Substitutions in a nanobody against a Thermosporothrix stress-response A/B barrel protein

The target was the stress-response A/B barrel domain-containing protein from Thermosporothrix.

Target sequence: MIIHLALYRFFPEVSEEQRTACIRELEASTERTGLVAWFTGGRHLALPADEPVQQFIYDYAALWGFTDQQALEAFSIHPAMKQWVATFVRPFVEKLAIANFKDGLSQSKEEGAWACLLRGNEY

Starting nanobody, numbered sequentially along the chain: QVQLQESGGGLVQPGGSLRLSCAASGSIFSDYVLGWYRQPPGKQREWVATISTDSNTVYADSVKGRFAISRDNAKNTVYLQMNDLKPEDTAVYYCNAVLRKDFSWGQGTQVTVSS

A model of the two together, with the target as the first chain:
């Protein structure tokens, strides 16, 4: 399982309704590709601990699971994803962080022993 | 920077139609993502519609199916066709142009939907 992680920070001028439309269209575009084994995402949960590190805070996180690298590569150039990026990411995302990695967490949970490490303390 | 000027606002009956225009000057218009926003009386400015550089469109739920955004890059103009207007569509309408960090706004045009 290959995981594609993206973290998005919007410009302050981007409204909450527009951010919601961005997230909704991401979900729809993800489904239209037919290339994704699973998808999950979430808005940032604001904490008092954020205050001294605001420059590192993102507004939304998305994770996609792919069965193999070919599916991820096809996803990255899919017309549905290109359209979504042009509509929302290019004009409205101030900061973007991406990581691609193997899903060691699911495999480790199936093997059992280190699942407690994933319960770790906060951020 | 791009400079923007809206026009086409006015008084219209419920169920009526208006077409707003926003003329742009000063920069490469085709590189901008364009949008419409509105500020209803006593409320915060709210997003209405966006059109990308490739003319992909997205709408707020409250206007979907009734409003249509379009662009004419040859005329440096973005349009908002408003159909089936309702009293809750009464607002000052602003166009907006975005290129990376630069958000440019027009001065607004009043739309009033009333019997």
């Amino acid at each position: 399982m290959i995981i594609h992680l993206a973290l998005y920070r919007f410009f302050p001028e981007v409204s909450e309704e527009q951010r919601t439309a961005c997230i909704r269209e991401l979900e729809a575009s993800t489904e239209r590709t037919g290339l994704v084994a699973w998808f999950t995402g979430g808005r940032h949960l604001a904490l008092p601990a954020d205050e001294p590190v605001q420059q590192f805070i993102y507004d939304y996180a998305a994770l996609w699971g792919f069965t193999d690298q070919q599916a991820l590569e096809a996803f990255s150039i899919h017309p549905a994803m290109k359209q979504w990026v042009a509509t929302f990411v290019r004009p409205f995302v101030e900061k973007l962080a991406i990581a691609n990695f193997k899903d060691g967490l699911s495999q480790s949970k199936e093997e059992g022993a280190w699942a407690c490490l994933l319960r770790g303390n906060e951020y | 920077q791009v400079q923007l000027q809206e026009s086409g606002g006015g008084l219209v009956q419920p169920g009526g139609s208006l077409r707003l225009s926003c003329a742009a000057s000063g920069s490469i218009f085709s590189d901008y993502v364009l949008g419409w926003y509105r500020q209803p009386p006593g409320k915060q400015r709210e997003w209405v519609a966006t059109i990308s550089t490739d003319s992909n469109t997205v709408y707020a739920d409250s206007v979907k199916g009734r409003f249509a955004i379009s662009r004419d890059n040859a005329k440096n103009t973005v349009y908002l066709q408003m159909n089936d207007l309702k009293p809750e569509d009464t607002a000052v309408y602003y166009c907006n142009a975005v290129l990376r960090k630069d958000f440019s706004w027009g001065q607004g045009t009043q739309v009033t939907v009333s019997s």

Nothing was measured in a laboratory: the structures were predicted, and each effect was judged from the computed interface.

The first variant changed V to I at position 58, in the nanobody's CDR2, and predicted binding was reduced. V58 had rested against the target's helical F88, but with isoleucine the complex could not be modelled reliably. The extra carbon may have been awkward in a closely fitting site. The starting design remained the parent sequence.

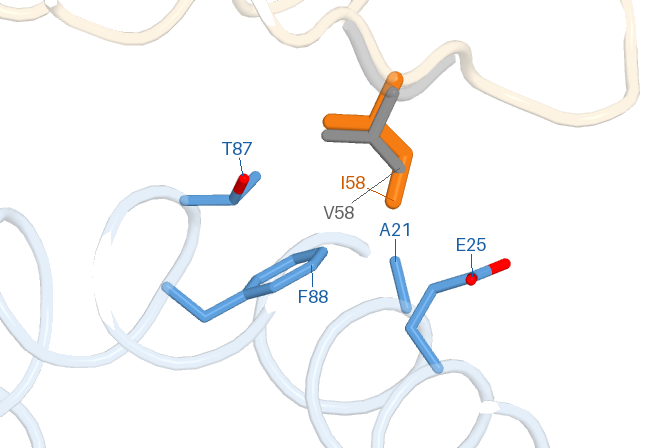
V to I at position 58, with the old side chain gray, the new one orange, and target residues A21, E25, T87 and F88 blue. Here and below, any dashes link polar atoms that lie close in one sampled model; the description keeps to bonds found in a majority of the models.

Two CDR2 substitutions, S to E at position 52 and D to Y at position 54, together came out behind in the prediction. S52 had sat against target T87, while D54 had only grazed target A86. Both replacements were larger, but the variant's placement was uncertain and neither could be blamed individually.

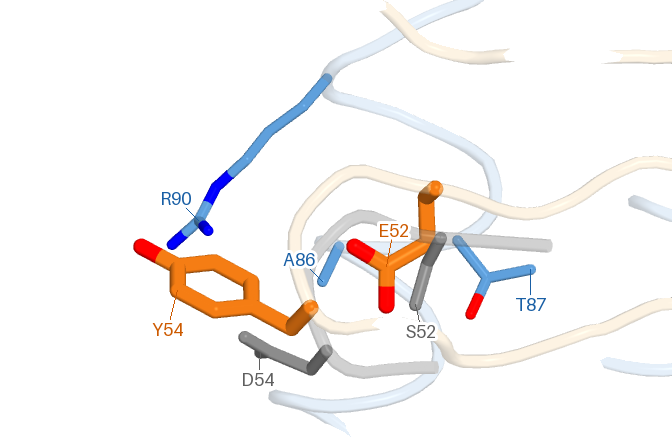
S to E at position 52 and D to Y at position 54, near target A86, T87 and R90.

With R to P at position 100, in CDR3, predicted binding was essentially unchanged. Arginine had brushed target F11 and P91, whereas proline settled against F11 and the nanobody shifted. Framework Y37 and R45 gained contact with target E17, R45 forming a salt bridge, but W47 lost target E17 and Q18, and T50 lost target F92. The gains and losses apparently cancelled, and proline was not kept.

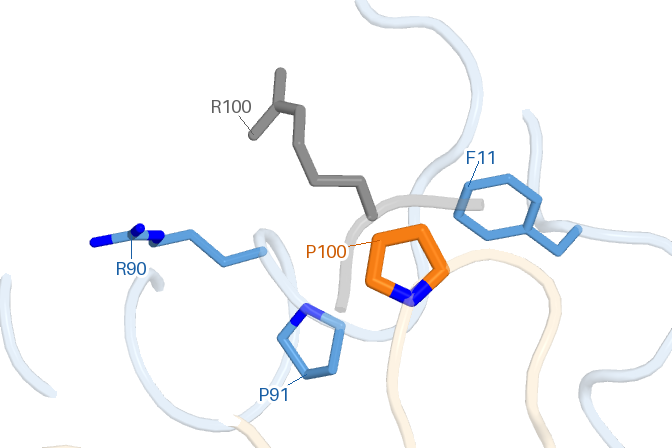
R to P at position 100, with target F11, R90 and P91.

Changing R to Y at position 100 also left computed binding about level, and arginine stayed. Tyrosine made the same glancing contacts with target F11 and P91, suggesting that this side chain lay at the margin of the interface.

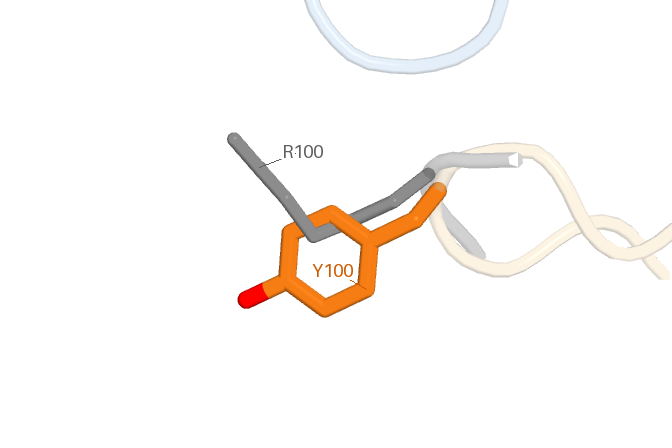
R to Y at position 100, with no target residue near enough to draw.

The substitution of F to W at position 103, in CDR3, made no appreciable difference to the prediction and was not adopted. Phenylalanine had lain against target loop residues F11, E13 and F92. Tryptophan kept those neighbours and reached target V14 too, so the smaller ring seemed to supply the useful contact already.

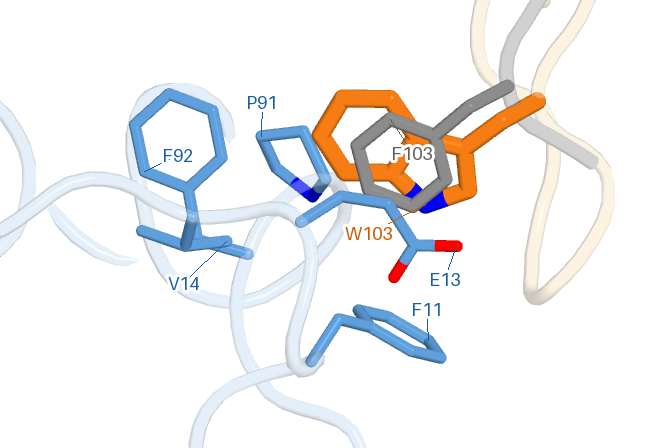
F to W at position 103, among target F11, E13, V14, P91 and F92.

The modelled interface deteriorated with V to H at position 58. Valine's contact with target F88 gave way to an uncertain arrangement, possibly because a larger, polar ring suited that hydrophobic neighbour poorly. Valine was retained.

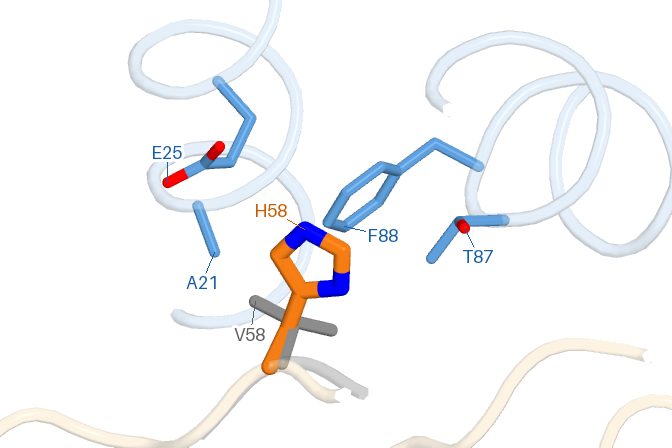
V to H at position 58, near target A21, E25, T87 and F88.

A change of N to H at position 56, in CDR2, was predicted to strengthen binding greatly. Asparagine had simply leaned on target Q83. Histidine hydrogen-bonded to target E25 and Q83 and lay against both, as well as T87. Its ring can both donate and accept hydrogen bonds, which probably helped it bridge these helical residues. The gain came even though nanobody D61 now sat near the similarly charged target E17. This variant became the parent sequence.

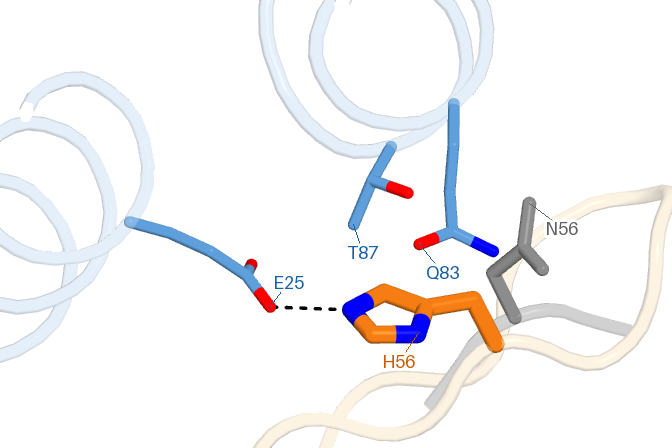
N to H at position 56, with target E25, Q83 and T87.

On that background, computed binding went down with S to N at position 52. Asparagine preserved serine's contact with target T87 and added a hydrogen bond to it. Nanobody V98 also reached target F92, and D61 was no longer close to the charge of target E17. However, H56 lost its hydrogen bond to target E25, which may have outweighed those gains. The parent sequence stood.

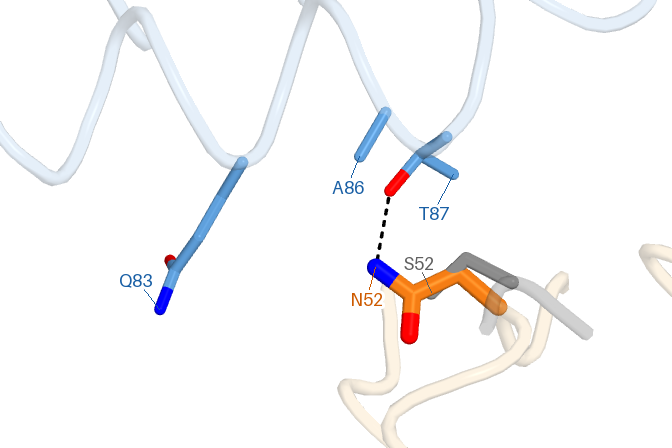
S to N at position 52, beside target Q83, A86 and T87.

Combining V to F at position 33 with S to K at position 52 put the variant far behind in the prediction. V33, in CDR1, had nestled against target P91 and F92, and S52 against target T87. No dependable complex emerged with the larger side chains. Crowding was plausible, although the effects of the two substitutions could not be separated.

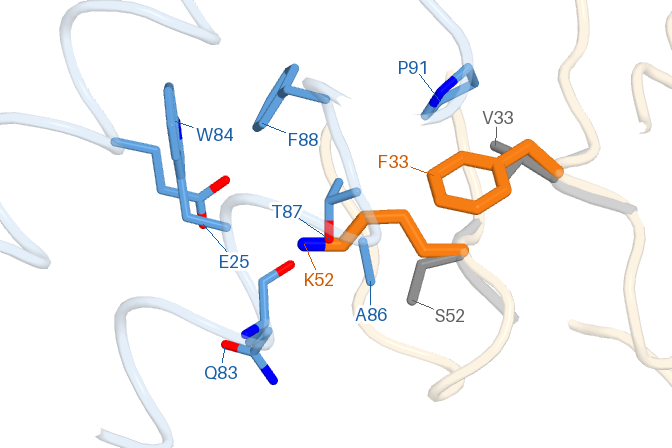
V to F at position 33 and S to K at position 52, overlaid on the parent sequence's pose, with target residues including A86, T87, F88 and P91.

The substitution of V to I at position 58 was tried again, now alongside H56, and predicted binding was sharply reduced. Where valine had met target F88, isoleucine again left the nanobody without a reliable placement. The hydrogen bonds from H56 evidently did not make this site more forgiving.

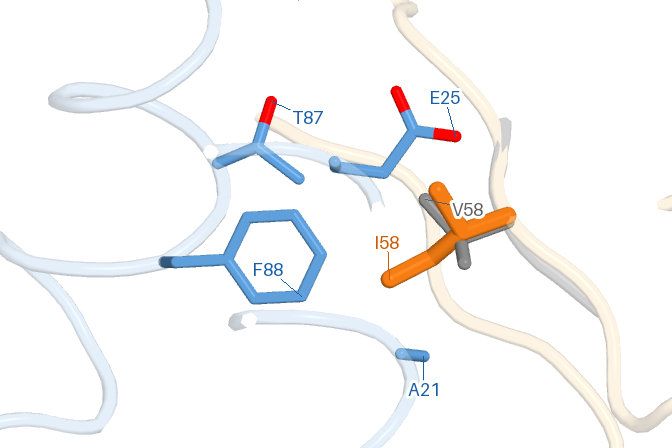
V to I at position 58, shown with target A21, E25, T87 and F88.

With V to Q at position 58, the modelled interface deteriorated severely. No trustworthy arrangement replaced the one in which valine touched target F88. Glutamine is longer and polar, and its result, taken with those of isoleucine and histidine, suggested a need for a compact nonpolar side chain.

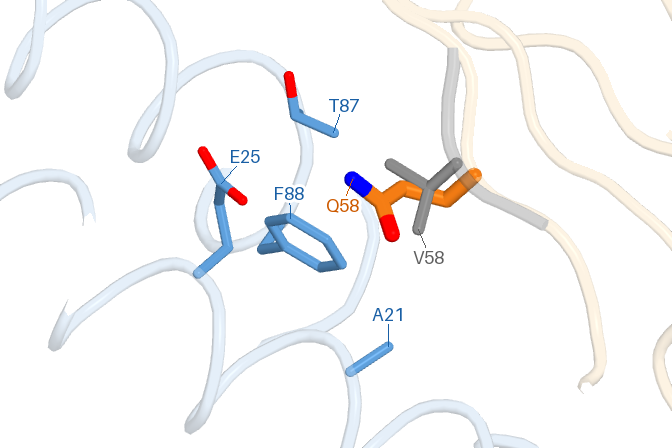
V to Q at position 58, near target A21, E25, T87 and F88.

Changing V to I at position 33 was predicted to weaken binding greatly. Valine had fitted against target P91 and F92, while the variant's contacts could not be established. Because isoleucine is also hydrophobic and branched, size or shape was the likely difficulty. The parent sequence still carried only the H56 substitution.

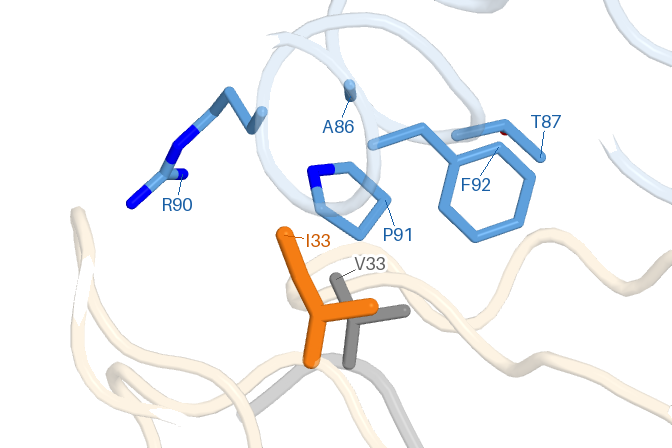
V to I at position 33, with target A86, T87, R90, P91 and F92.

A variant pairing S to N at position 52 with K to G at position 101 came out ahead in the prediction. N52 again added a hydrogen bond to target T87, and H56 again lost its bond to target E25. In CDR3, lysine had contacted target F11 and hydrogen-bonded to the backbone of target V93, whereas glycine only skimmed F11 and P91. Since N52 alone had been unfavourable, the benefit pointed to G101, at least in this pairing. The contacts did not explain it, though glycine may have let the loop bend more comfortably. Both substitutions entered the parent sequence.

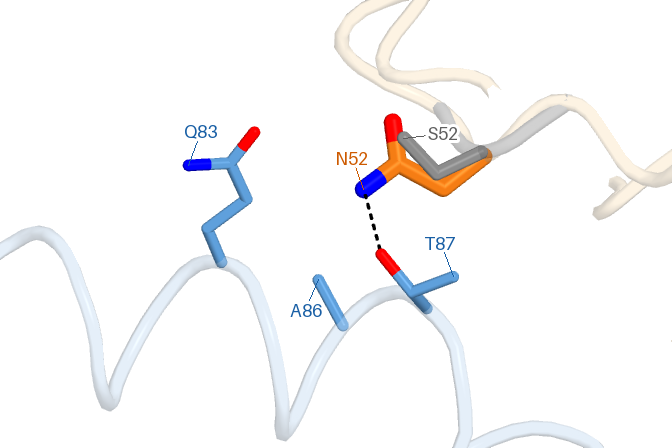
S to N at position 52, with target Q83, A86 and T87.

Computed binding went down steeply with V to D at position 33. Aspartate formed a salt bridge with target R90 and still touched P91, but it gave up valine's contact with F92. Nanobody N52 also lost its close fit against target T87. The new charge pair probably could not repay the cost of putting a carboxylate into a hydrophobic patch.

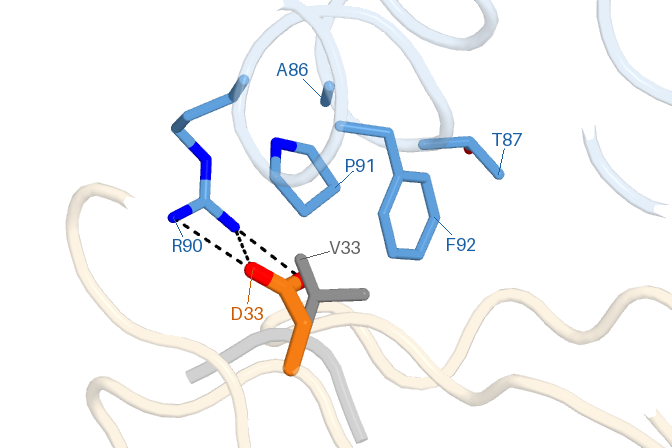
V to D at position 33, near target A86, T87, R90, P91 and F92.

The substitution of F to K at position 103 greatly reduced predicted binding. Lysine stayed against target E13 and made a salt bridge with it, but the contacts with target F11 and F92 disappeared. As at position 33, a salt bridge seemed a poor exchange for nonpolar contact with the target's aromatic rings.

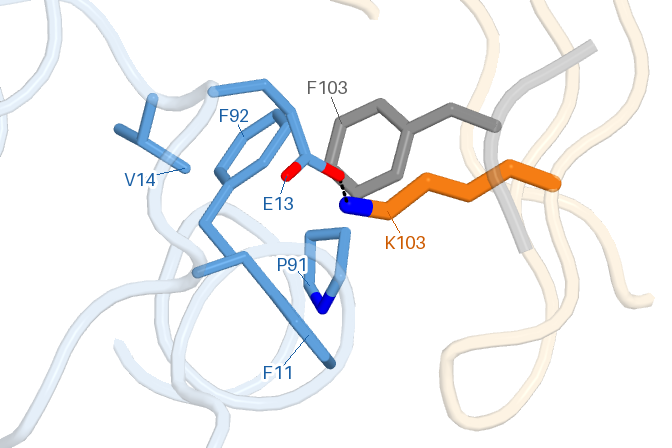
F to K at position 103, among target F11, E13, V14, P91 and F92.

When V to I at position 33 and F to K at position 103 were made together, the variant fell far behind in the prediction. The original side chains had between them covered target F11, E13, P91 and F92, and without them no convincing complex was obtained. This agreed with the result of each substitution alone.

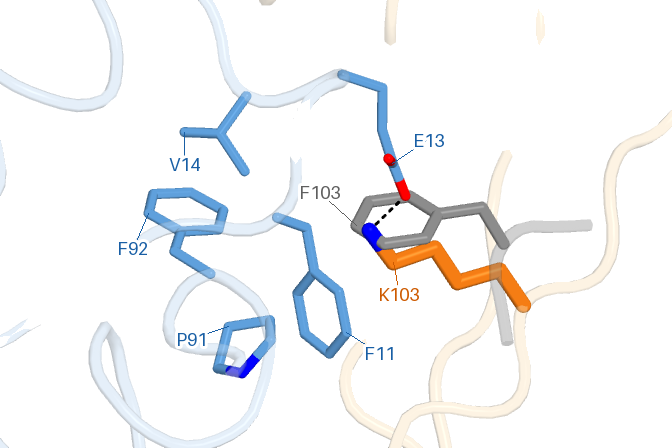
F to K at position 103 in the paired variant, with target F11, E13, V14, P91 and F92.

Making N to H at position 52 together with F to E at position 103 was predicted to weaken binding markedly. N52 had hydrogen-bonded to target T87, and F103 had lain against target F11, E13 and F92; the new contacts were uncertain. Glutamate removed an aromatic ring and might have been repelled by target E13, but histidine's share in the loss was unknown.

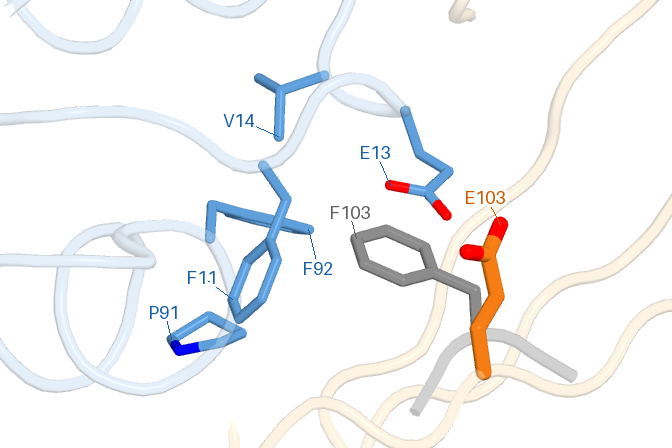
F to E at position 103, overlaid on the parent sequence's pose, with target F11, E13, V14, P91 and F92.

With V to I at both positions 33 and 58, the modelled interface deteriorated greatly. I33 kept target P91 but lost F92, while I58 kept target F88 and also touched E25. Each substitution had been unfavourable alone, and these contacts hinted that even slightly larger side chains disturbed the fit. Both valines stayed.

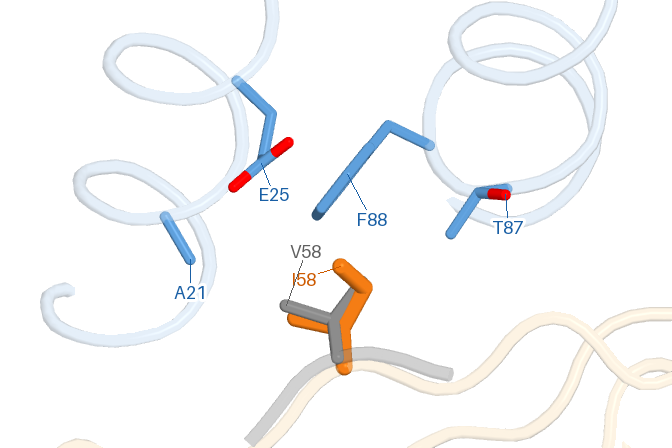
V to I at position 58 in the paired variant, near target A21, E25, T87 and F88.

Changing L to E at position 99, in CDR3, improved predicted binding. Neither side chain made a persistent contact with the target. Elsewhere, H56 regained its hydrogen bond and close contact with target E25, and the backbone of G101 hydrogen-bonded to that of target P91. The effect therefore appeared indirect, perhaps arising from the way CDR3 settled. The substitution was kept.

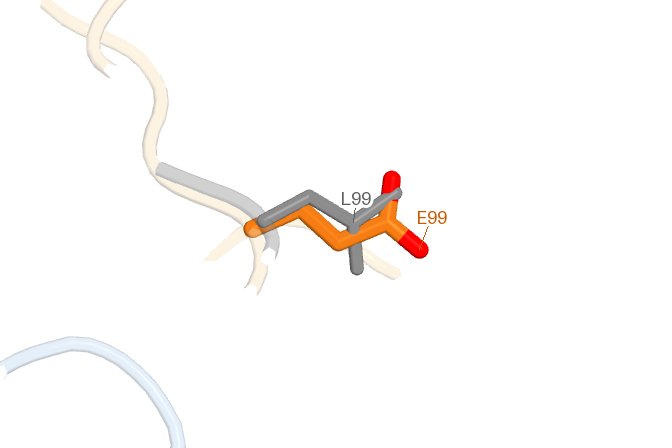
L to E at position 99, with no target residue near enough to draw.

The best design overall carried S to N at position 52, N to H at position 56, L to E at position 99 and K to G at position 101. It came out far ahead of the starting nanobody in the prediction, and its interface was modelled with confidence.

Final sequence: QVQLQESGGGLVQPGGSLRLSCAASGSIFSDYVLGWYRQPPGKQREWVATINTDSHTVYADSVKGRFAISRDNAKNTVYLQMNDLKPEDTAVYYCNAVERGDFSWGQGTQVTVSS

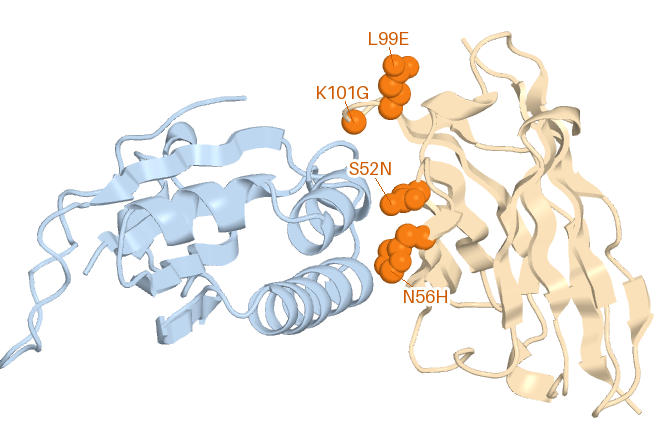
The whole final complex, with the target pale blue, the nanobody pale orange, and side chains that differ from the start as orange spheres.

The predictions favored a binder that combined closely fitted nonpolar contacts with hydrogen bonds to the target's helices. Histidine at position 56, bridging target E25 and Q83, gave the largest gain. Compact valines were preferred at position 33, against target P91 and F92, and at position 58, against target F88. Position 103 called for an aromatic ring, F or W, beside target F11 and F92. In the final model, untested framework residues completed the interface: Y37 met target Q18, W47 met target E17, Q18 and A21, T50 met target F92, and D61 formed a salt bridge with target R24.

In CDR3, the predictions favored E99 and G101, possibly for their effect on the loop, and tolerated R, P or Y at position 100. N52 hydrogen-bonded to target T87 but came out ahead only together with G101. The substitutions to avoid were larger or polar side chains at positions 33 and 58, even isoleucine, and charged ones at positions 33 and 103, even where they made a salt bridge.